User: The target is a bacterial helix-turn-helix transcriptional regulator.

Target sequence: MVHNSNFCPDFHKAVELIGRRWSGAILREMLAGASRFTEIRSAIPEISDRMLSERLKELEAAGIVTRRVYAETPVRVEYLLTTKGGALEKVVTAIGEWAEEWCGGSPAKKDPAAAAPPPSLRSG

Starting binder: SNADEYEDAFMESQTAQEMLREISRLLEEGKVDEAVELFKEYFRLMAAFMAEMAAEEAAEEAQ

The predicted pose of the binder on its target:
Amino acid sequence: MVHNSNFCPDFHKAVELIGRRWSGAILREMLAGASRFTEIRSAIPEISDRMLSERLKELEAAGIVTRRVYAETPVRVEYLLTTKGGALEKVVTAIGEWAEEWCGGSPAKKDPAAAAPPPSLRSG
Amino acid sequence: SNADEYEDAFMESQTAQEMLREISRLLEEGKVDEAVELFKEYFRLMAAFMAEMAAEEAAEEAQ
Repeated sequence: MVHNSNFCPDFHKAVELIGRRWSGAILREMLAGASRFTEIRSAIPEISDRMLSERLKELEAAGIVTRRVYAETPVRVEYLLTTKGGALEKVVTAIGEWAEEWCGGSPAKKDPAAAAPPPSLRSG
Repeated sequence: SNADEYEDAFMESQTAQEMLREISRLLEEGKVDEAVELFKEYFRLMAAFMAEMAAEEAAEEAQ
């Protein structure tokens, strides 16, 4: 890309965010076409509204996601992957596939929340 | 919840931070497959850390 020098710091921040709980799950749902808060929220029933809002703000600040506001009644807000976010597609997809295999082969027994693989990888 | 606290603690560790920086470097070099493999190891370490923290807390509660 023509902006490689500015891309390096943003890319590290994106990698840190993918390493956070739920970020991978959110990005995977957006890659599958989800663009509204409620769509993403419904696809990841274990995430709270607060956590989803925080992750989307962090992803927006890192330039991975952009928020679009449409002046409609009611107001419509969409979250869309940027070119930078789309460039992470291969990483997010591979991690998500690995997490699904891990969950399917390793049933949790202790605490449902504590025994699950990292939630950011579990949602598919 | 305790899981959120354990995850945050792992991510603040020097080990996790060094791995994330190396993942970033691999991605910048176009070594996507290597970056993915390191990401998988990062998540394995996180899961192991969280399990160890939970076990340590359970042992303290048993005292």

Model: All structures and mutation effects here are inferred from computation, not measured.

User: Does I23V+S24A+F39Y+R44Q in the binder hurt binding?

Model: Yes, predicted binding suffers. Neither this mutant nor the starting binder is placed reliably on the target, so contacts cannot explain why. The start remains the current lead.

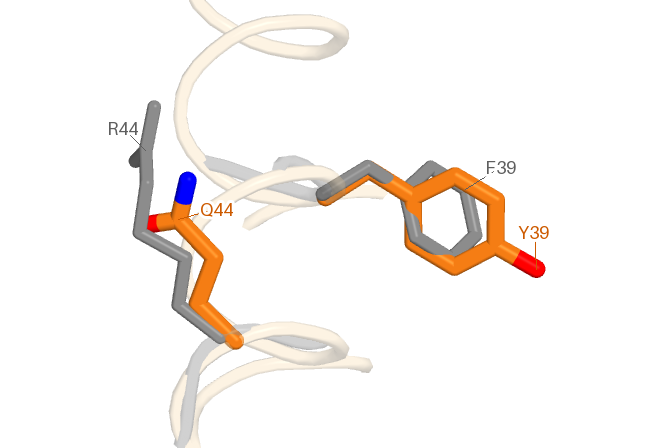
F39Y and R44Q, with no target residue near enough to draw; close-ups show old side chains gray, new ones orange and target residues blue. In every panel, a dashed line is a polar contact in that particular model; the text counts only contacts that most of the models share.

User: After D4Y+A16G+L20A+E28D, does binding go down?

Model: Yes, it is predicted to go down. Glycine can loosen a helix and alanine removes leucine's bulk, but with the binding position still uncertain, those are guesses.

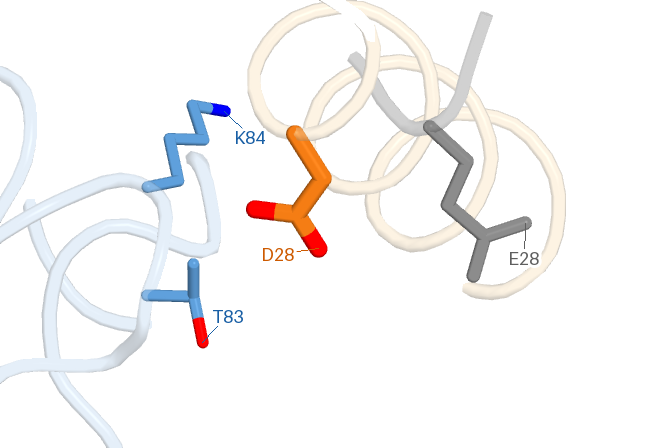
E28D, with target T83 and K84.

User: Is D33Q+F43D a help, a hindrance or neither?

Model: A predicted hindrance. F43D trades an aromatic ring on helix 3 for a charge, though there is still no dependable interface to interpret.

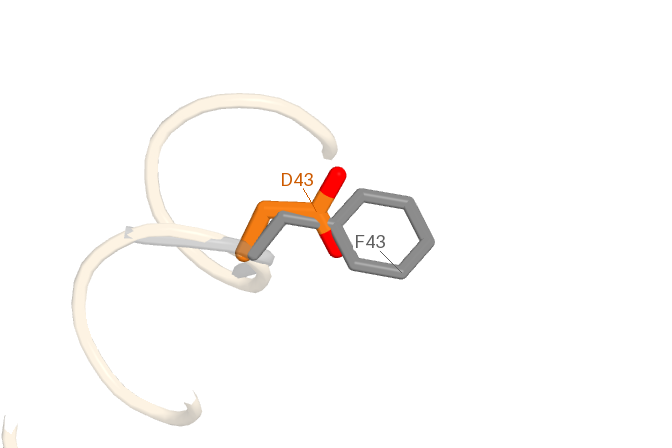
F43D, with no target residue near enough to draw.

User: Characterise the binding outcome of D33Y.

Model: Essentially unchanged predicted binding. Tyrosine here leaves the docking unresolved, and the start stays the current lead.

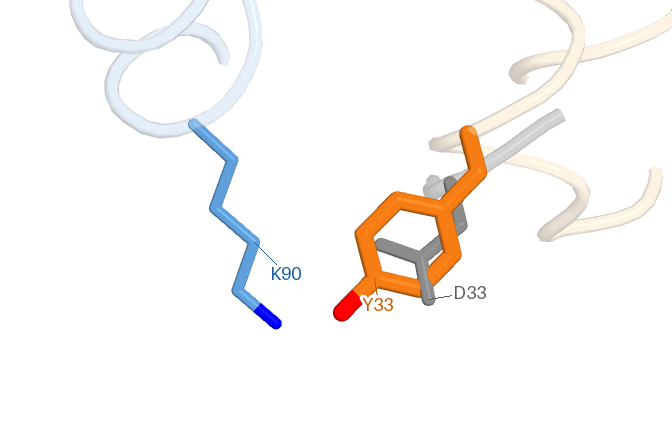
D33Y, with target K90.

User: What would you expect A3E+E28M to do to binding strength?

Model: Probably strengthen it, and a well-defined complex now emerges. On helix 1, E3 forms a salt bridge with target R21. On helix 2, M28 rests against target N6, C8 and F11, a patch that plausibly suits a flexible, nonpolar side chain. Either mutation could be responsible, and both enter the current lead.

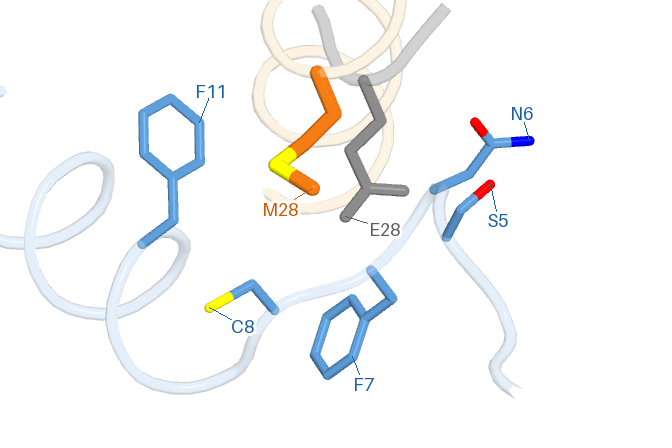
E28M, with target S5, N6, F7, C8 and F11.

User: Does E7W+F43M+F49Q+E52N hurt binding?

Model: Yes, predicted binding suffers badly, and the placement becomes uncertain. In the current lead, E7 forms salt bridges with target R20, R21 and R55, which tryptophan cannot replace. F43 lies against target G19, I95 and W98, F49 meets target L121, and E52 has no stable partner. Losing either the charge or the aromatic packing could matter.

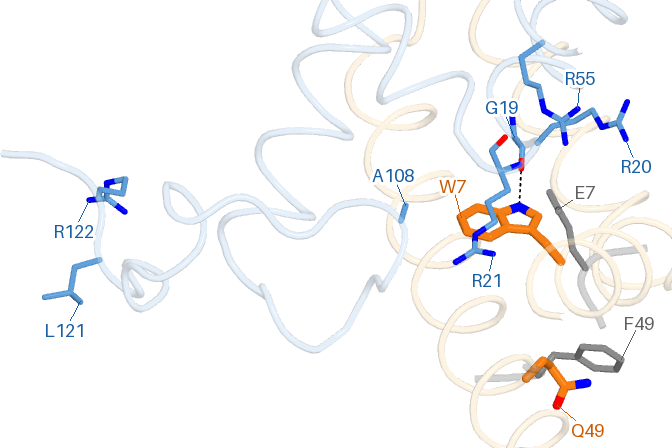
E7W and F49Q, with target residues including R20, R21, R55 and L121.

User: After E3D+M11Y, does binding go down?

Model: Yes, it goes down in the prediction, with no reliable docking. Aspartate keeps E3's charge but has less reach toward target R21, while tyrosine may be too bulky where M11 fits against target G19 and R20. Their effects cannot be separated.

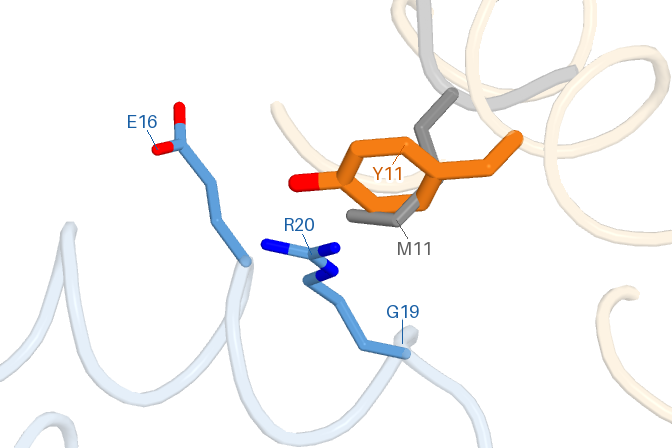
M11Y, with target E16, G19 and R20.

User: What is your verdict on L27S+F39Y: help, hindrance or neither?

Model: A major predicted hindrance, leaving the complex ill-defined. L27 sits against target F11 and V91, and F39 against target V15, I18, V91 and I95. Both mutations bring hydroxyl groups to this greasy surface, probably a poor match.

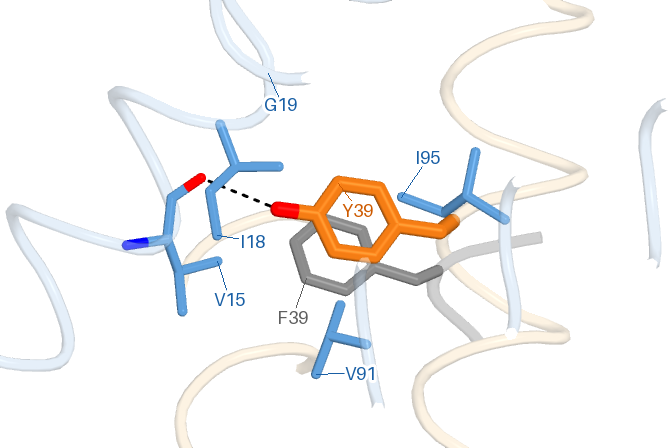
F39Y, with target V15, I18, G19, V91 and I95.

User: Characterise the outcome of L20R+V32A.

Model: Severely impaired predicted binding, with no settled placement. L20 leans on target E16, while V32 only grazes target K90 and V91. Arginine might seem a natural partner for that glutamate, but leucine's packing may matter more, or V32A may weaken the binder's fold.

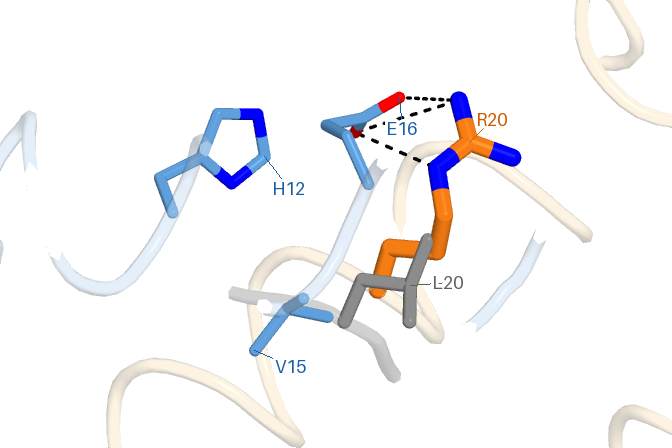
L20R, with target H12, V15 and E16.

User: What should M11Q+F39L+L45F+F49I do to binding strength?

Model: Probably weaken it greatly, as the modelled complex loses definition. The mutations alter M11's fit against target G19 and R20, remove F39's ring from the hydrophobic patch, and reshape two neighbours of target L121: F49 and the more marginal L45. Nonpolar character alone may not suffice, but no single mutation can be blamed.

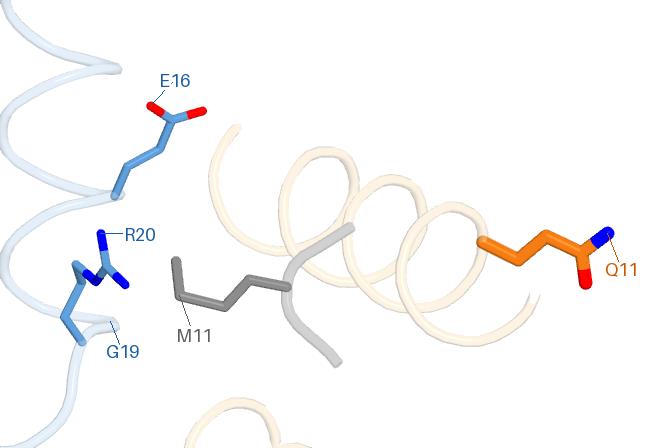
M11Q, overlaid on the earlier pose, with target E16, G19 and R20.

User: Does Y42H hurt binding?

Model: No, it is predicted to help greatly, and it joins the current lead. Like tyrosine, histidine touches target G19 and hydrogen-bonds to its backbone. Elsewhere, binder F43 gains target P118 and L121, while binder S24 loses target F11. The smaller ring may seat better against the backbone that glycine leaves exposed, though its unchanged contacts do not explain the gain.

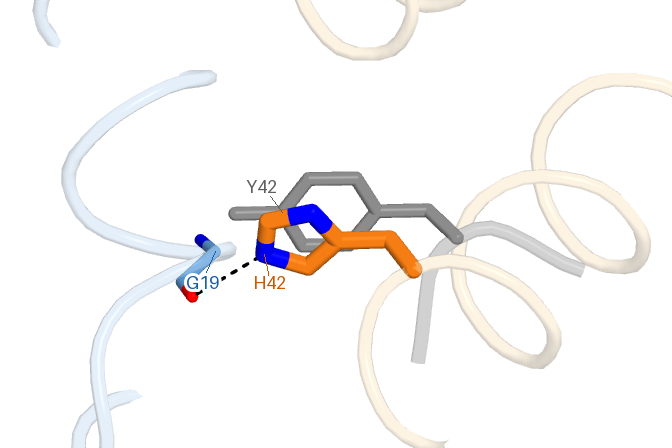
Y42H, with target G19.

User: After A9R+Q14P+Q17R+E52R, does binding go down?

Model: No, predicted binding goes up, and all four pass into the current lead. None of these positions touches the target consistently, before or after, and binder V36 loses contact with target V91, so contacts offer no explanation. A change in the binder's shape or overall charge is possible.

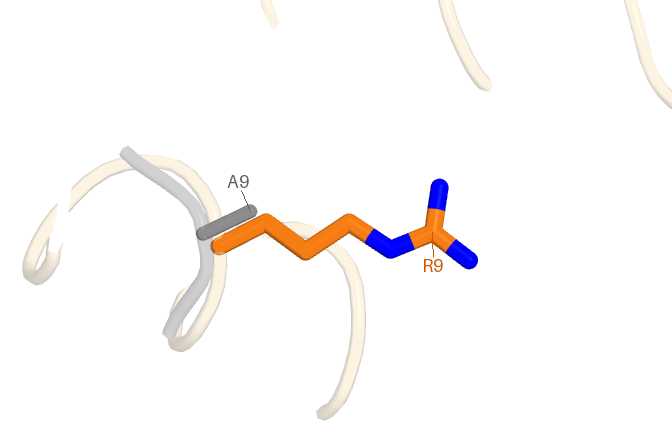
A9R, with no target residue near enough to draw.

User: Is L20N+F39V+H42L+M46T a help, a hindrance or neither?

Model: A large predicted hindrance, and the docking turns unreliable. Leucine cannot make H42's hydrogen bond to target G19, and valine offers the hydrophobic patch less surface than F39. L20 and M46, which rest on target E16 and R21 respectively, become polar. Any of these could contribute.

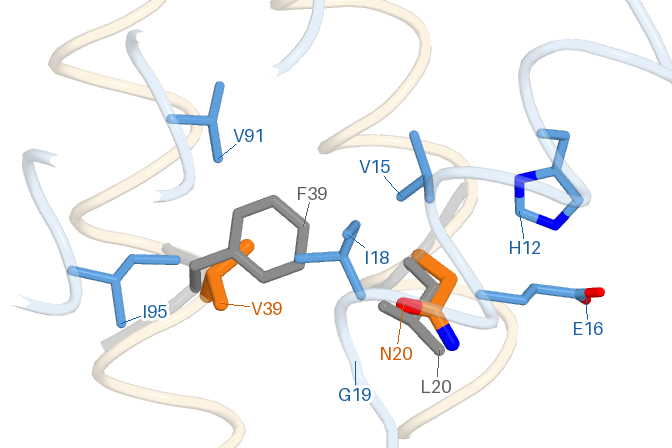
F39V and L20N, overlaid on the earlier pose, with target residues including V15, E16, I18, V91 and I95.

User: Characterise the outcome of E29H+F39I.

Model: Sharply impaired predicted binding, without a clear binding position. E29's hydrogen bond to target N6 is at risk, and branched isoleucine may fill the hydrophobic patch less well than F39's flat ring. Every F39 replacement so far accompanies a decline, but always alongside other mutations.

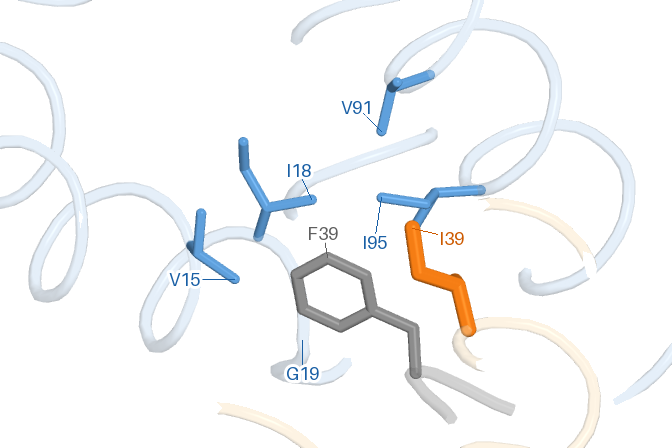
F39I, with target V15, I18, G19, V91 and I95.

User: What do you expect S24D to do to binding strength?

Model: I expect it to weaken binding considerably. Aspartate keeps serine's contact and hydrogen bond with target H12 and adds target F11, while binder V36 regains target V91. However, the binder's own R21 loses target H12, and F39 loses target V15. A charge beside a nonpolar surface is probably costly to bury and may disturb neighbouring packing.

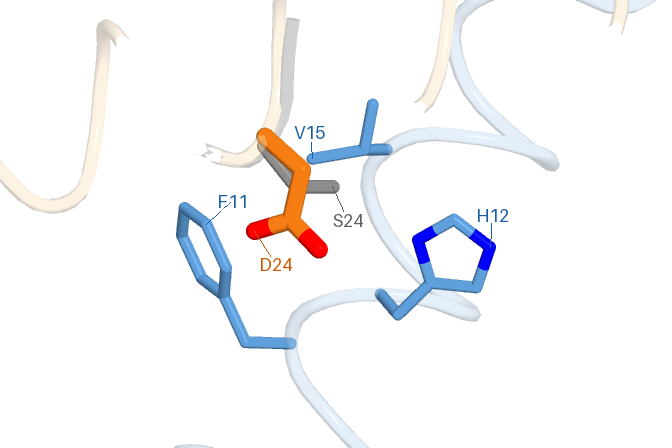
S24D, with target F11, H12 and V15.

User: Does E3R hurt binding?

Model: Yes, predicted binding suffers heavily. The salt bridge with target R21 gives way to two positive charges close together, so attraction probably becomes repulsion.

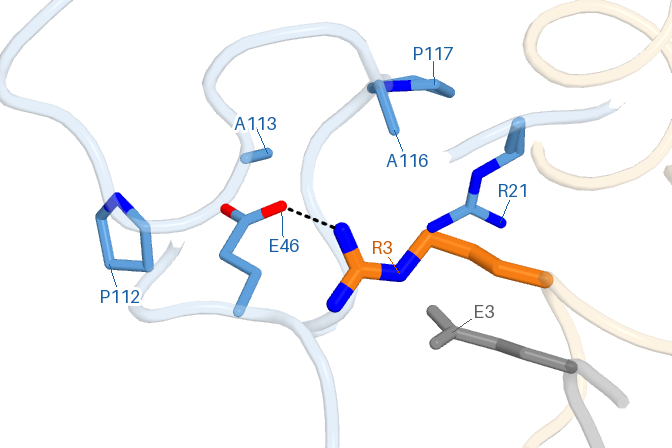
E3R, with target residues including R21 and E46.

User: Which design is best overall?

Model: The one carrying A3E+A9R+Q14P+Q17R+E28M+Y42H+E52R. It is predicted to bind far better than the start, with a confidently modelled interface.

Final binder: SNEDEYEDRFMESPTAREMLREISRLLMEGKVDEAVELFKEHFRLMAAFMARMAAEEAAEEAQ

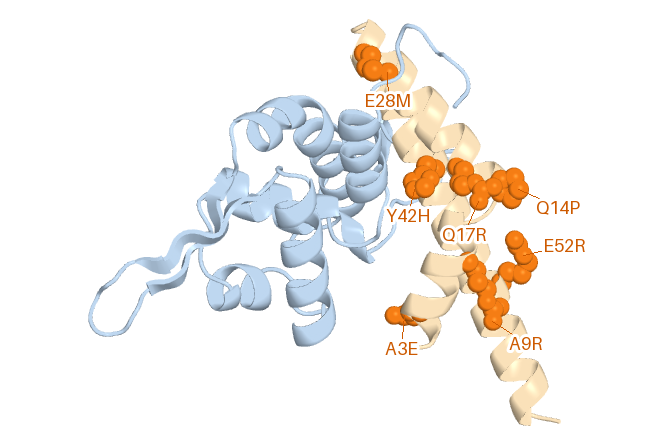
The final complex, with the target pale blue, the binder pale orange and side chains that differ from the start as orange spheres.

User: What does this target want from a binder?

Model: On helix 1, the predictions favor acidic side chains facing the target's arginines: E3 with R21, D4 with R50, E7 with R20 and R55, and D8 with R20. Binder M11 adds packing against target G19 and R20.

On helices 2 and 3, they favor nonpolar side chains over the target's hydrophobic surface: L27 and M28 at target F11, F39 among target V15, I18, V91 and I95, and F43 at target I95, P118 and L121. Support for these comes from contacts and combined mutations. Single mutations speak more directly, favoring histidine over tyrosine at binder position 42, beside target G19, and small, neutral serine over aspartate at 24, beside target H12.

The predictions argue against a positive charge at binder position 3, a negative one at 24 and, less certainly, removing E7's charge or replacing the phenylalanines at 39 and 43.